# Mutations in a nanobody designed against sulfurtransferase TusA

Target, sulfurtransferase TusA: MLSPVTIAKEIDARGSFCPGPLMELIRTVRSAAVGDVIAVLSSDPGSVKDIPAWVAKANHELVALEDVGGDAKRFIVRKTH

Starting nanobody, numbered sequentially along the chain: EVQLVESGGGLVQAGGSLRLSCAASGFTVSAHSMTWYRQAPGKEREWVAAINILGIPTYADSVKGRFTISRDNSKNTVYLQMNSLKPEDTAVYYCNVLILASRLELFEYWGQGTQVTVSS

All structures and effects described here come from computation rather than experiment.

Candidate 1. With CDR3 leucine 106 mutated to tyrosine, the binder's predicted hold on the target is far weaker. Leu106 forms a backbone hydrogen bond with target Val5 and packs against Val5 and Val37. The variant yields no reliable pose, so a poor fit of the large, polar ring is only an inference. The starting design remains the incumbent.

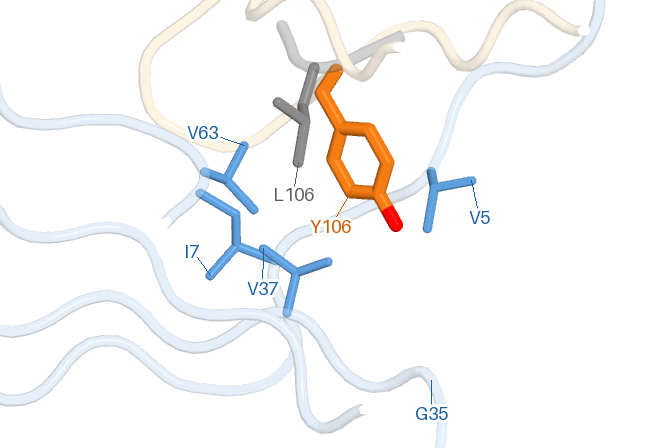
Leucine 106 to tyrosine near target Val5, Val37 and Val63, with the old side chain gray, the new one orange and target residues blue. These views use one predicted model apiece and draw its polar contacts as dashes; the discussion ignores those that don't recur across predictions.

Candidate 2. On mutating CDR3 leucine 100 to histidine, the modelled grip neither tightens nor loosens appreciably. Histidine keeps leucine's contact with target Ile76 and adds a hydrogen bond to Glu66. Binder Leu106, however, trades target Val5 and Val37 for Ile7, and gains and losses may cancel. The incumbent stands.

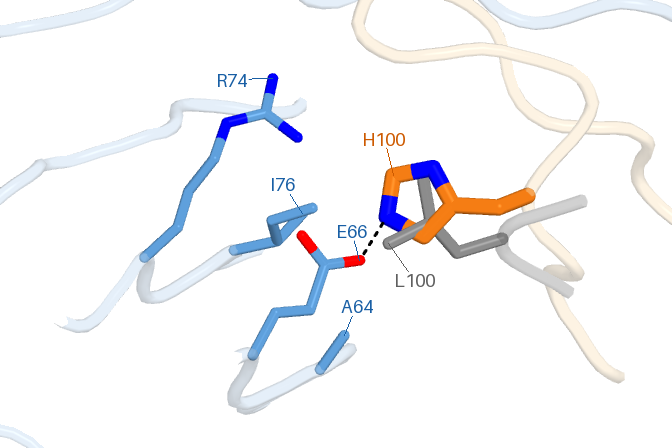
Leucine 100 to histidine beside target Glu66 and Ile76.

Candidate 3. After the CDR3 mutations leucine 98 to phenylalanine and phenylalanine 107 to valine, the binder is expected to show a large loss in affinity. Leu98 normally rests on target Val5, Val63 and Arg78, while Phe107 covers Leu2 and Pro4. With no dependable structure for the variant, neither mutation can be singled out, and both are dropped.

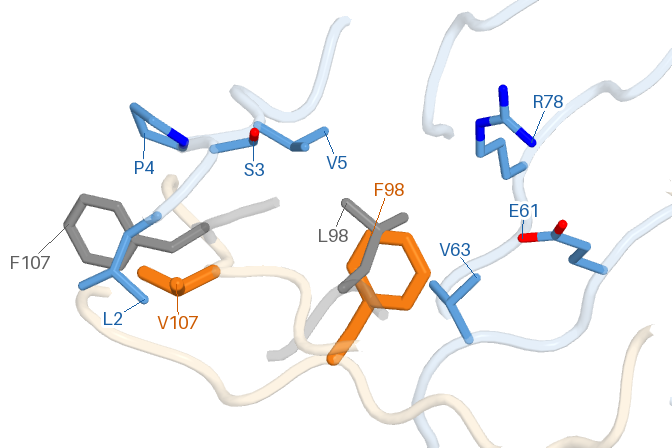
Leucine 98 to phenylalanine and phenylalanine 107 to valine, with target Leu2, Pro4, Val5, Val63 and Arg78.

Candidate 4. Per the model, serine 33 to arginine in CDR1, with glutamate 108 to arginine in CDR3, probably impairs recognition of the target. Position 33 exchanges its hydrogen bond to target Glu61 for one to Asn59, and position 108 loses its salt bridge with target Arg78. Both new arginines lie near Arg78, suggesting charge repulsion, and neither is kept.

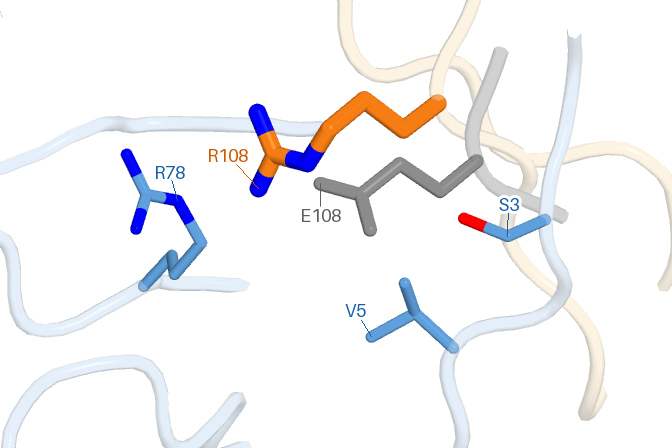
Glutamate 108 to arginine beside target Ser3 and Arg78.

Candidate 5. The variant combining histidine 32 to tyrosine in CDR1 with leucine 106 to phenylalanine is predicted to bind much worse. Binder His32 has no stable target contact, whereas Leu106 fits against target Val5 and Val37. No trustworthy pose emerges to explain the result, and the pair is discarded.

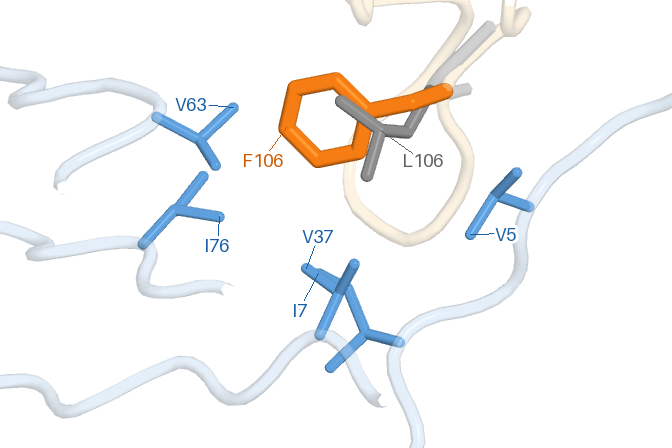
Leucine 106 to phenylalanine among target Val5, Ile7, Val37 and Val63.

Candidate 6. Comparing CDR2 asparagine 52 to isoleucine with the incumbent, the predicted advantage goes to the incumbent. Asparagine only grazes target Leu62, and isoleucine packs against it. Yet binder Leu54 loses its own contact with Leu62, and binder Asn96 its hydrogen bond to target Arg78, so the new packing may simply displace existing interactions.

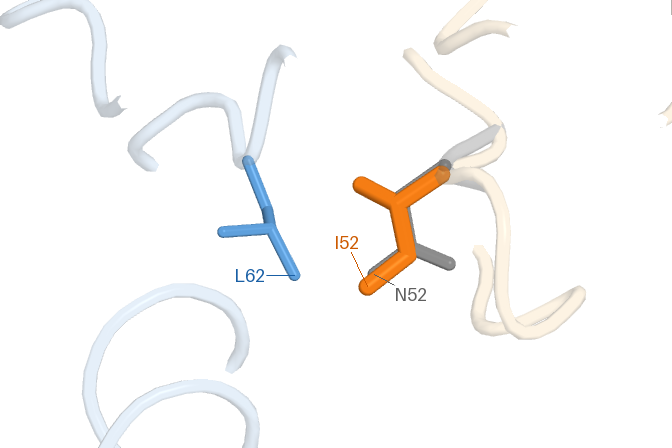
Asparagine 52 to isoleucine beside target Leu62.

Candidate 7. In the leucine 98 to tyrosine variant, the binder's computed hold is weaker. Tyrosine adds a hydrogen bond to target Arg78 but gives up Val5, and binder Ser33 loses its bond to target Glu61. The added polar contact apparently does not repay these losses, so Leu98 stays.

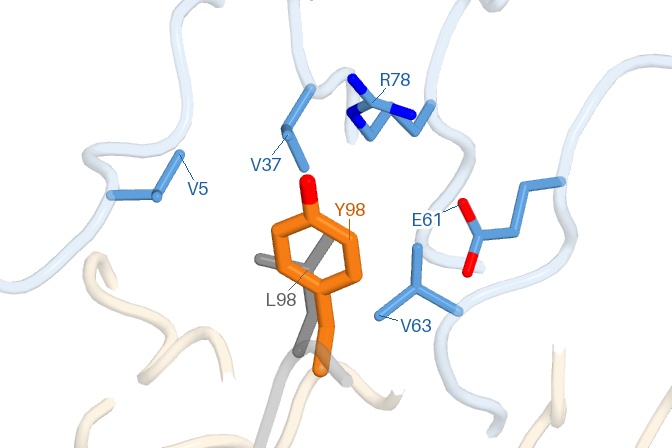
Leucine 98 to tyrosine among target Val5, Glu61, Val63 and Arg78.

Candidate 8. With leucine 100 mutated to arginine, the predicted grip tightens. Arginine retains the packing on target Ile76 and forms a salt bridge with Glu66, which plausibly outweighs the nearby positive charge of target Arg74. Binder Leu104 also gains a backbone hydrogen bond with target Ile7, and binder Leu106 shifts its packing from Val5 toward Ile7. This variant becomes the incumbent.

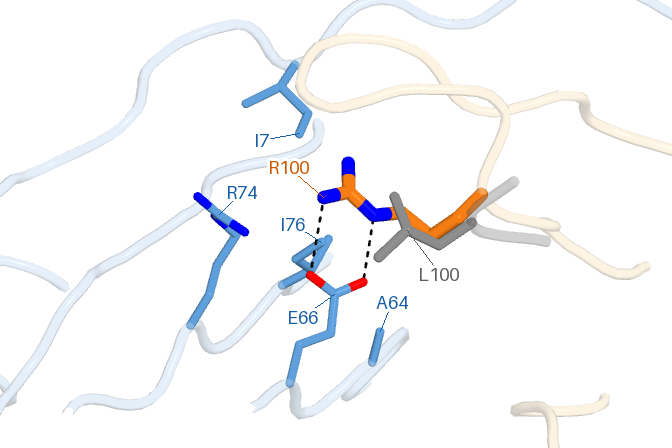
Leucine 100 to arginine near target Glu66, Arg74 and Ile76.

Candidate 9. After isoleucine 53 to valine in CDR2, the binder is expected to gain affinity over the incumbent. Isoleucine touches target Ala64 and Leu65, whereas valine packs against Leu62. Being one carbon smaller, it may let the loop settle more closely on this strand. Val53 joins Arg100 in the new incumbent.

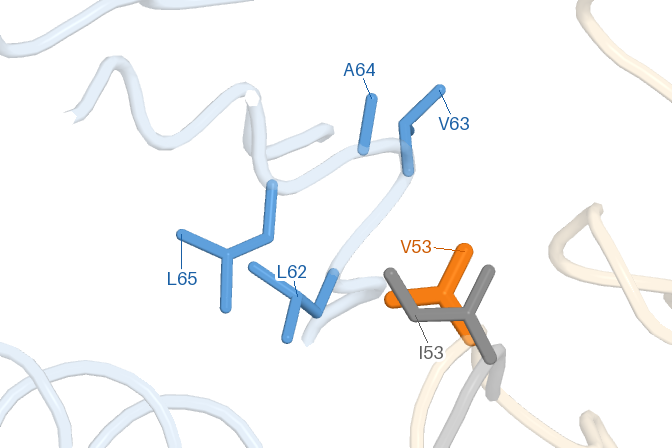
Isoleucine 53 to valine along target Leu62, Val63, Ala64 and Leu65.

Candidate 10. In the model, phenylalanine 107 to alanine probably weakens recognition. The ring covers target Leu2 and Pro4, while alanine merely brushes Ser3. Lost hydrophobic burial is the likely cause, and a restored hydrogen bond from binder Asn96 to target Arg78 does not compensate. Phe107 is retained.

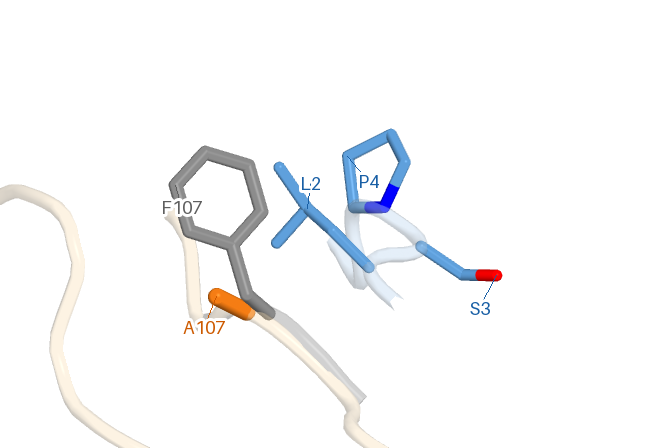
Phenylalanine 107 to alanine beside target Leu2, Ser3 and Pro4.

Candidate 11. The CDR2 threonine 58 to valine variant is predicted to bind worse. Threonine contacts Ala56 on the target helix, but valine meets Pro52 in a shifted pose. Binder Ser33 leaves target Glu61 and Val63 for Ala64 and Leu65, and framework Tyr37 bonds to Glu61 instead. The loss may reflect this rearrangement more than valine's own chemistry. The incumbent is unchanged.

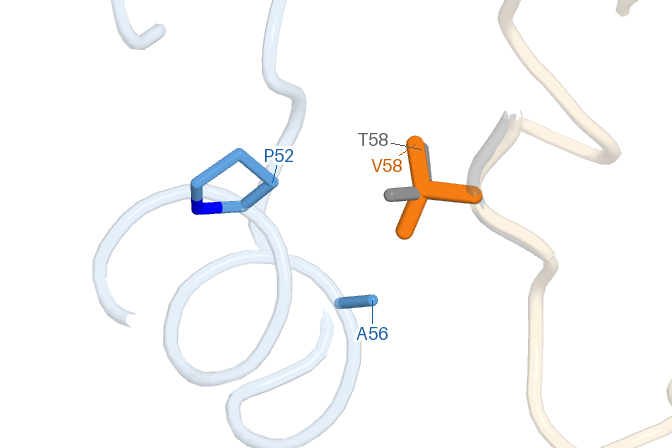
Threonine 58 to valine near target Pro52 and Ala56, with the old binder laid onto the new pose.

Candidate 12. When arginine 100 to glutamine plus leucine 106 to valine is set against the incumbent, the incumbent has a large predicted advantage. Neutral glutamine cannot form the salt bridge with target Glu66, and valine has less reach than the leucine that contacts target Ile7. No credible pose is available to check either explanation, and both mutations are set aside.

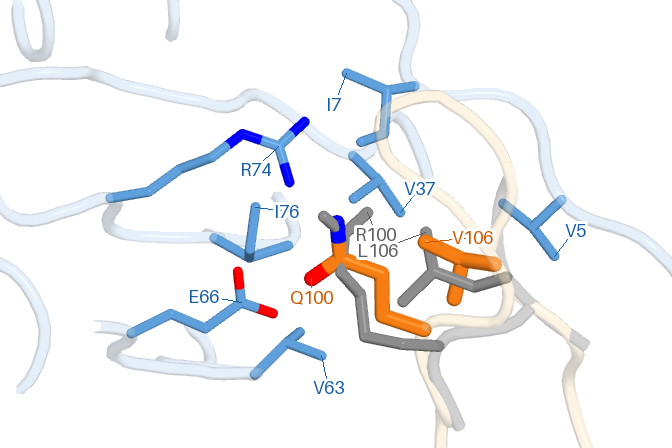
Leucine 106 to valine and arginine 100 to glutamine, with target Val5, Ile7, Glu66 and Ile76.

Candidate 13. With leucine 98 to phenylalanine and leucine 104 to glutamine, both in CDR3, the modelled hold is essentially unchanged. Phe98 keeps the contacts with target Val5, Val63 and Arg78, and Gln104 keeps the backbone bond with Ile7, although the pose shifts much as in candidate 11. Phe98 thus seems tolerable here, casting some suspicion on Val107 in candidate 3. The incumbent stays.

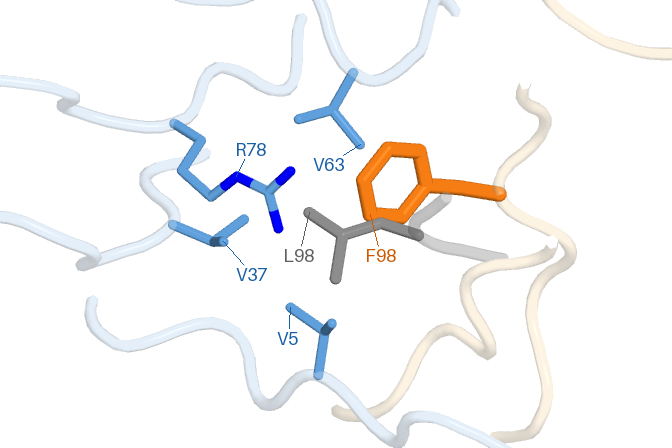
Leucine 98 to phenylalanine among target Val5, Val63 and Arg78.

Candidate 14. Under threonine 58 to valine together with arginine 100 to leucine, the computed grip tightens. Val58 now packs against target Ala56 and Asn59, while Leu100 keeps Ile76 and forgoes the Glu66 salt bridge. Binder Val53 gains a backbone hydrogen bond with target Leu62, and binder Ala50 and Tyr37 gain packing on Glu61 and Arg78, respectively. Val58 alone fared worse and Arg100 earlier beat leucine, so the benefit appears to depend on the combination and its context. Both mutations enter the incumbent.

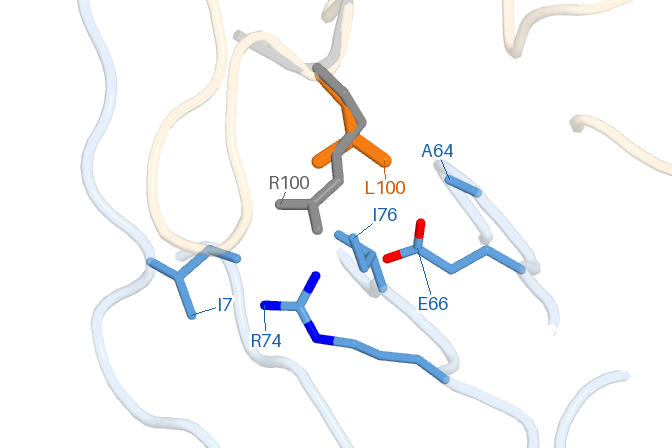
Arginine 100 to leucine near target Glu66, Arg74 and Ile76.

Candidate 15. After leucine 106 to phenylalanine alone, the binder is expected to lose affinity relative to the incumbent. The ring extends the packing from target Ile7 to Val37, Val63 and Ile76. However, binder Leu100 loses Ile76, and framework Trp110 loses its backbone bond with target Met1. The extra bulk may crowd neighboring residues, and Leu106 is kept.

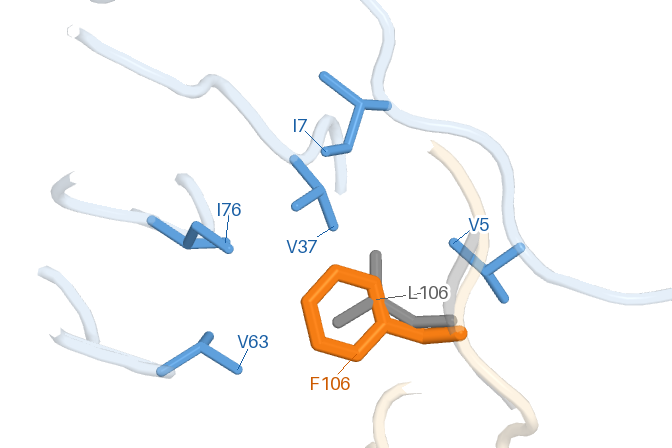
Leucine 106 to phenylalanine against target Ile7, Val37, Val63 and Ile76.

Candidate 16. Per the model, valine 53 to isoleucine with leucine 106 to phenylalanine probably impairs recognition. Ile53 touches target Ala64 and Leu65 but lacks valine's backbone bond with Leu62 and its packing on Leu62 and Val63. Phe106 again contacts target Ile76 as binder Leu100 loses it. The result agrees with candidates 9 and 15, and neither mutation is adopted.

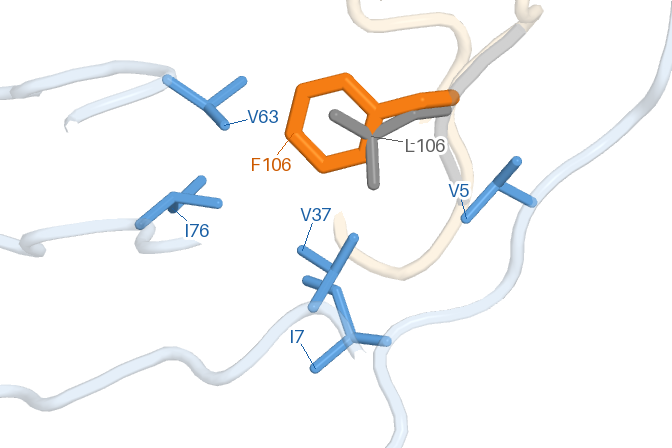
Leucine 106 to phenylalanine near target Ile7, Val63 and Ile76.

Candidate 14 is the best design overall. It differs from the start only by isoleucine 53 to valine and threonine 58 to valine, and is predicted to bind far better, with a confidently modelled interface.

Final nanobody: EVQLVESGGGLVQAGGSLRLSCAASGFTVSAHSMTWYRQAPGKEREWVAAINVLGIPVYADSVKGRFTISRDNSKNTVYLQMNSLKPEDTAVYYCNVLILASRLELFEYWGQGTQVTVSS

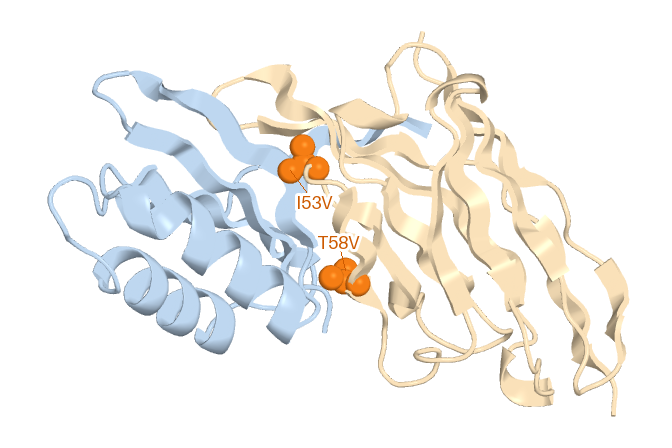
The final complex, with the target pale blue, the binder pale orange and side chains that differ from the start as orange spheres.

Against TusA, the predictions favor a binder whose residues 104, 106, 108 and 110 pair through their backbones with target Ile7, Val5, Ser3 and Met1. Hydrophobic side chains support this pairing: leucine at 106, a large ring at 107 over target Leu2 and Pro4, and leucine, or perhaps phenylalanine, at 98. In CDR2, they favor a compact valine at 53 against target Leu62, with valine at 58 helping only alongside leucine at 100. Position 100 otherwise accepts varied side chains that reach target Ile76.

The best model also keeps binder Ser33 and Thr35 bonded to target Glu61, binder Asn96 and Glu108 paired with target Arg78, and binder Arg103 paired with target Glu10. The predictions disfavor aromatic rings at 106, tyrosine at 98, isoleucine at 52, a small residue at 107, and added positive charge near target Arg78.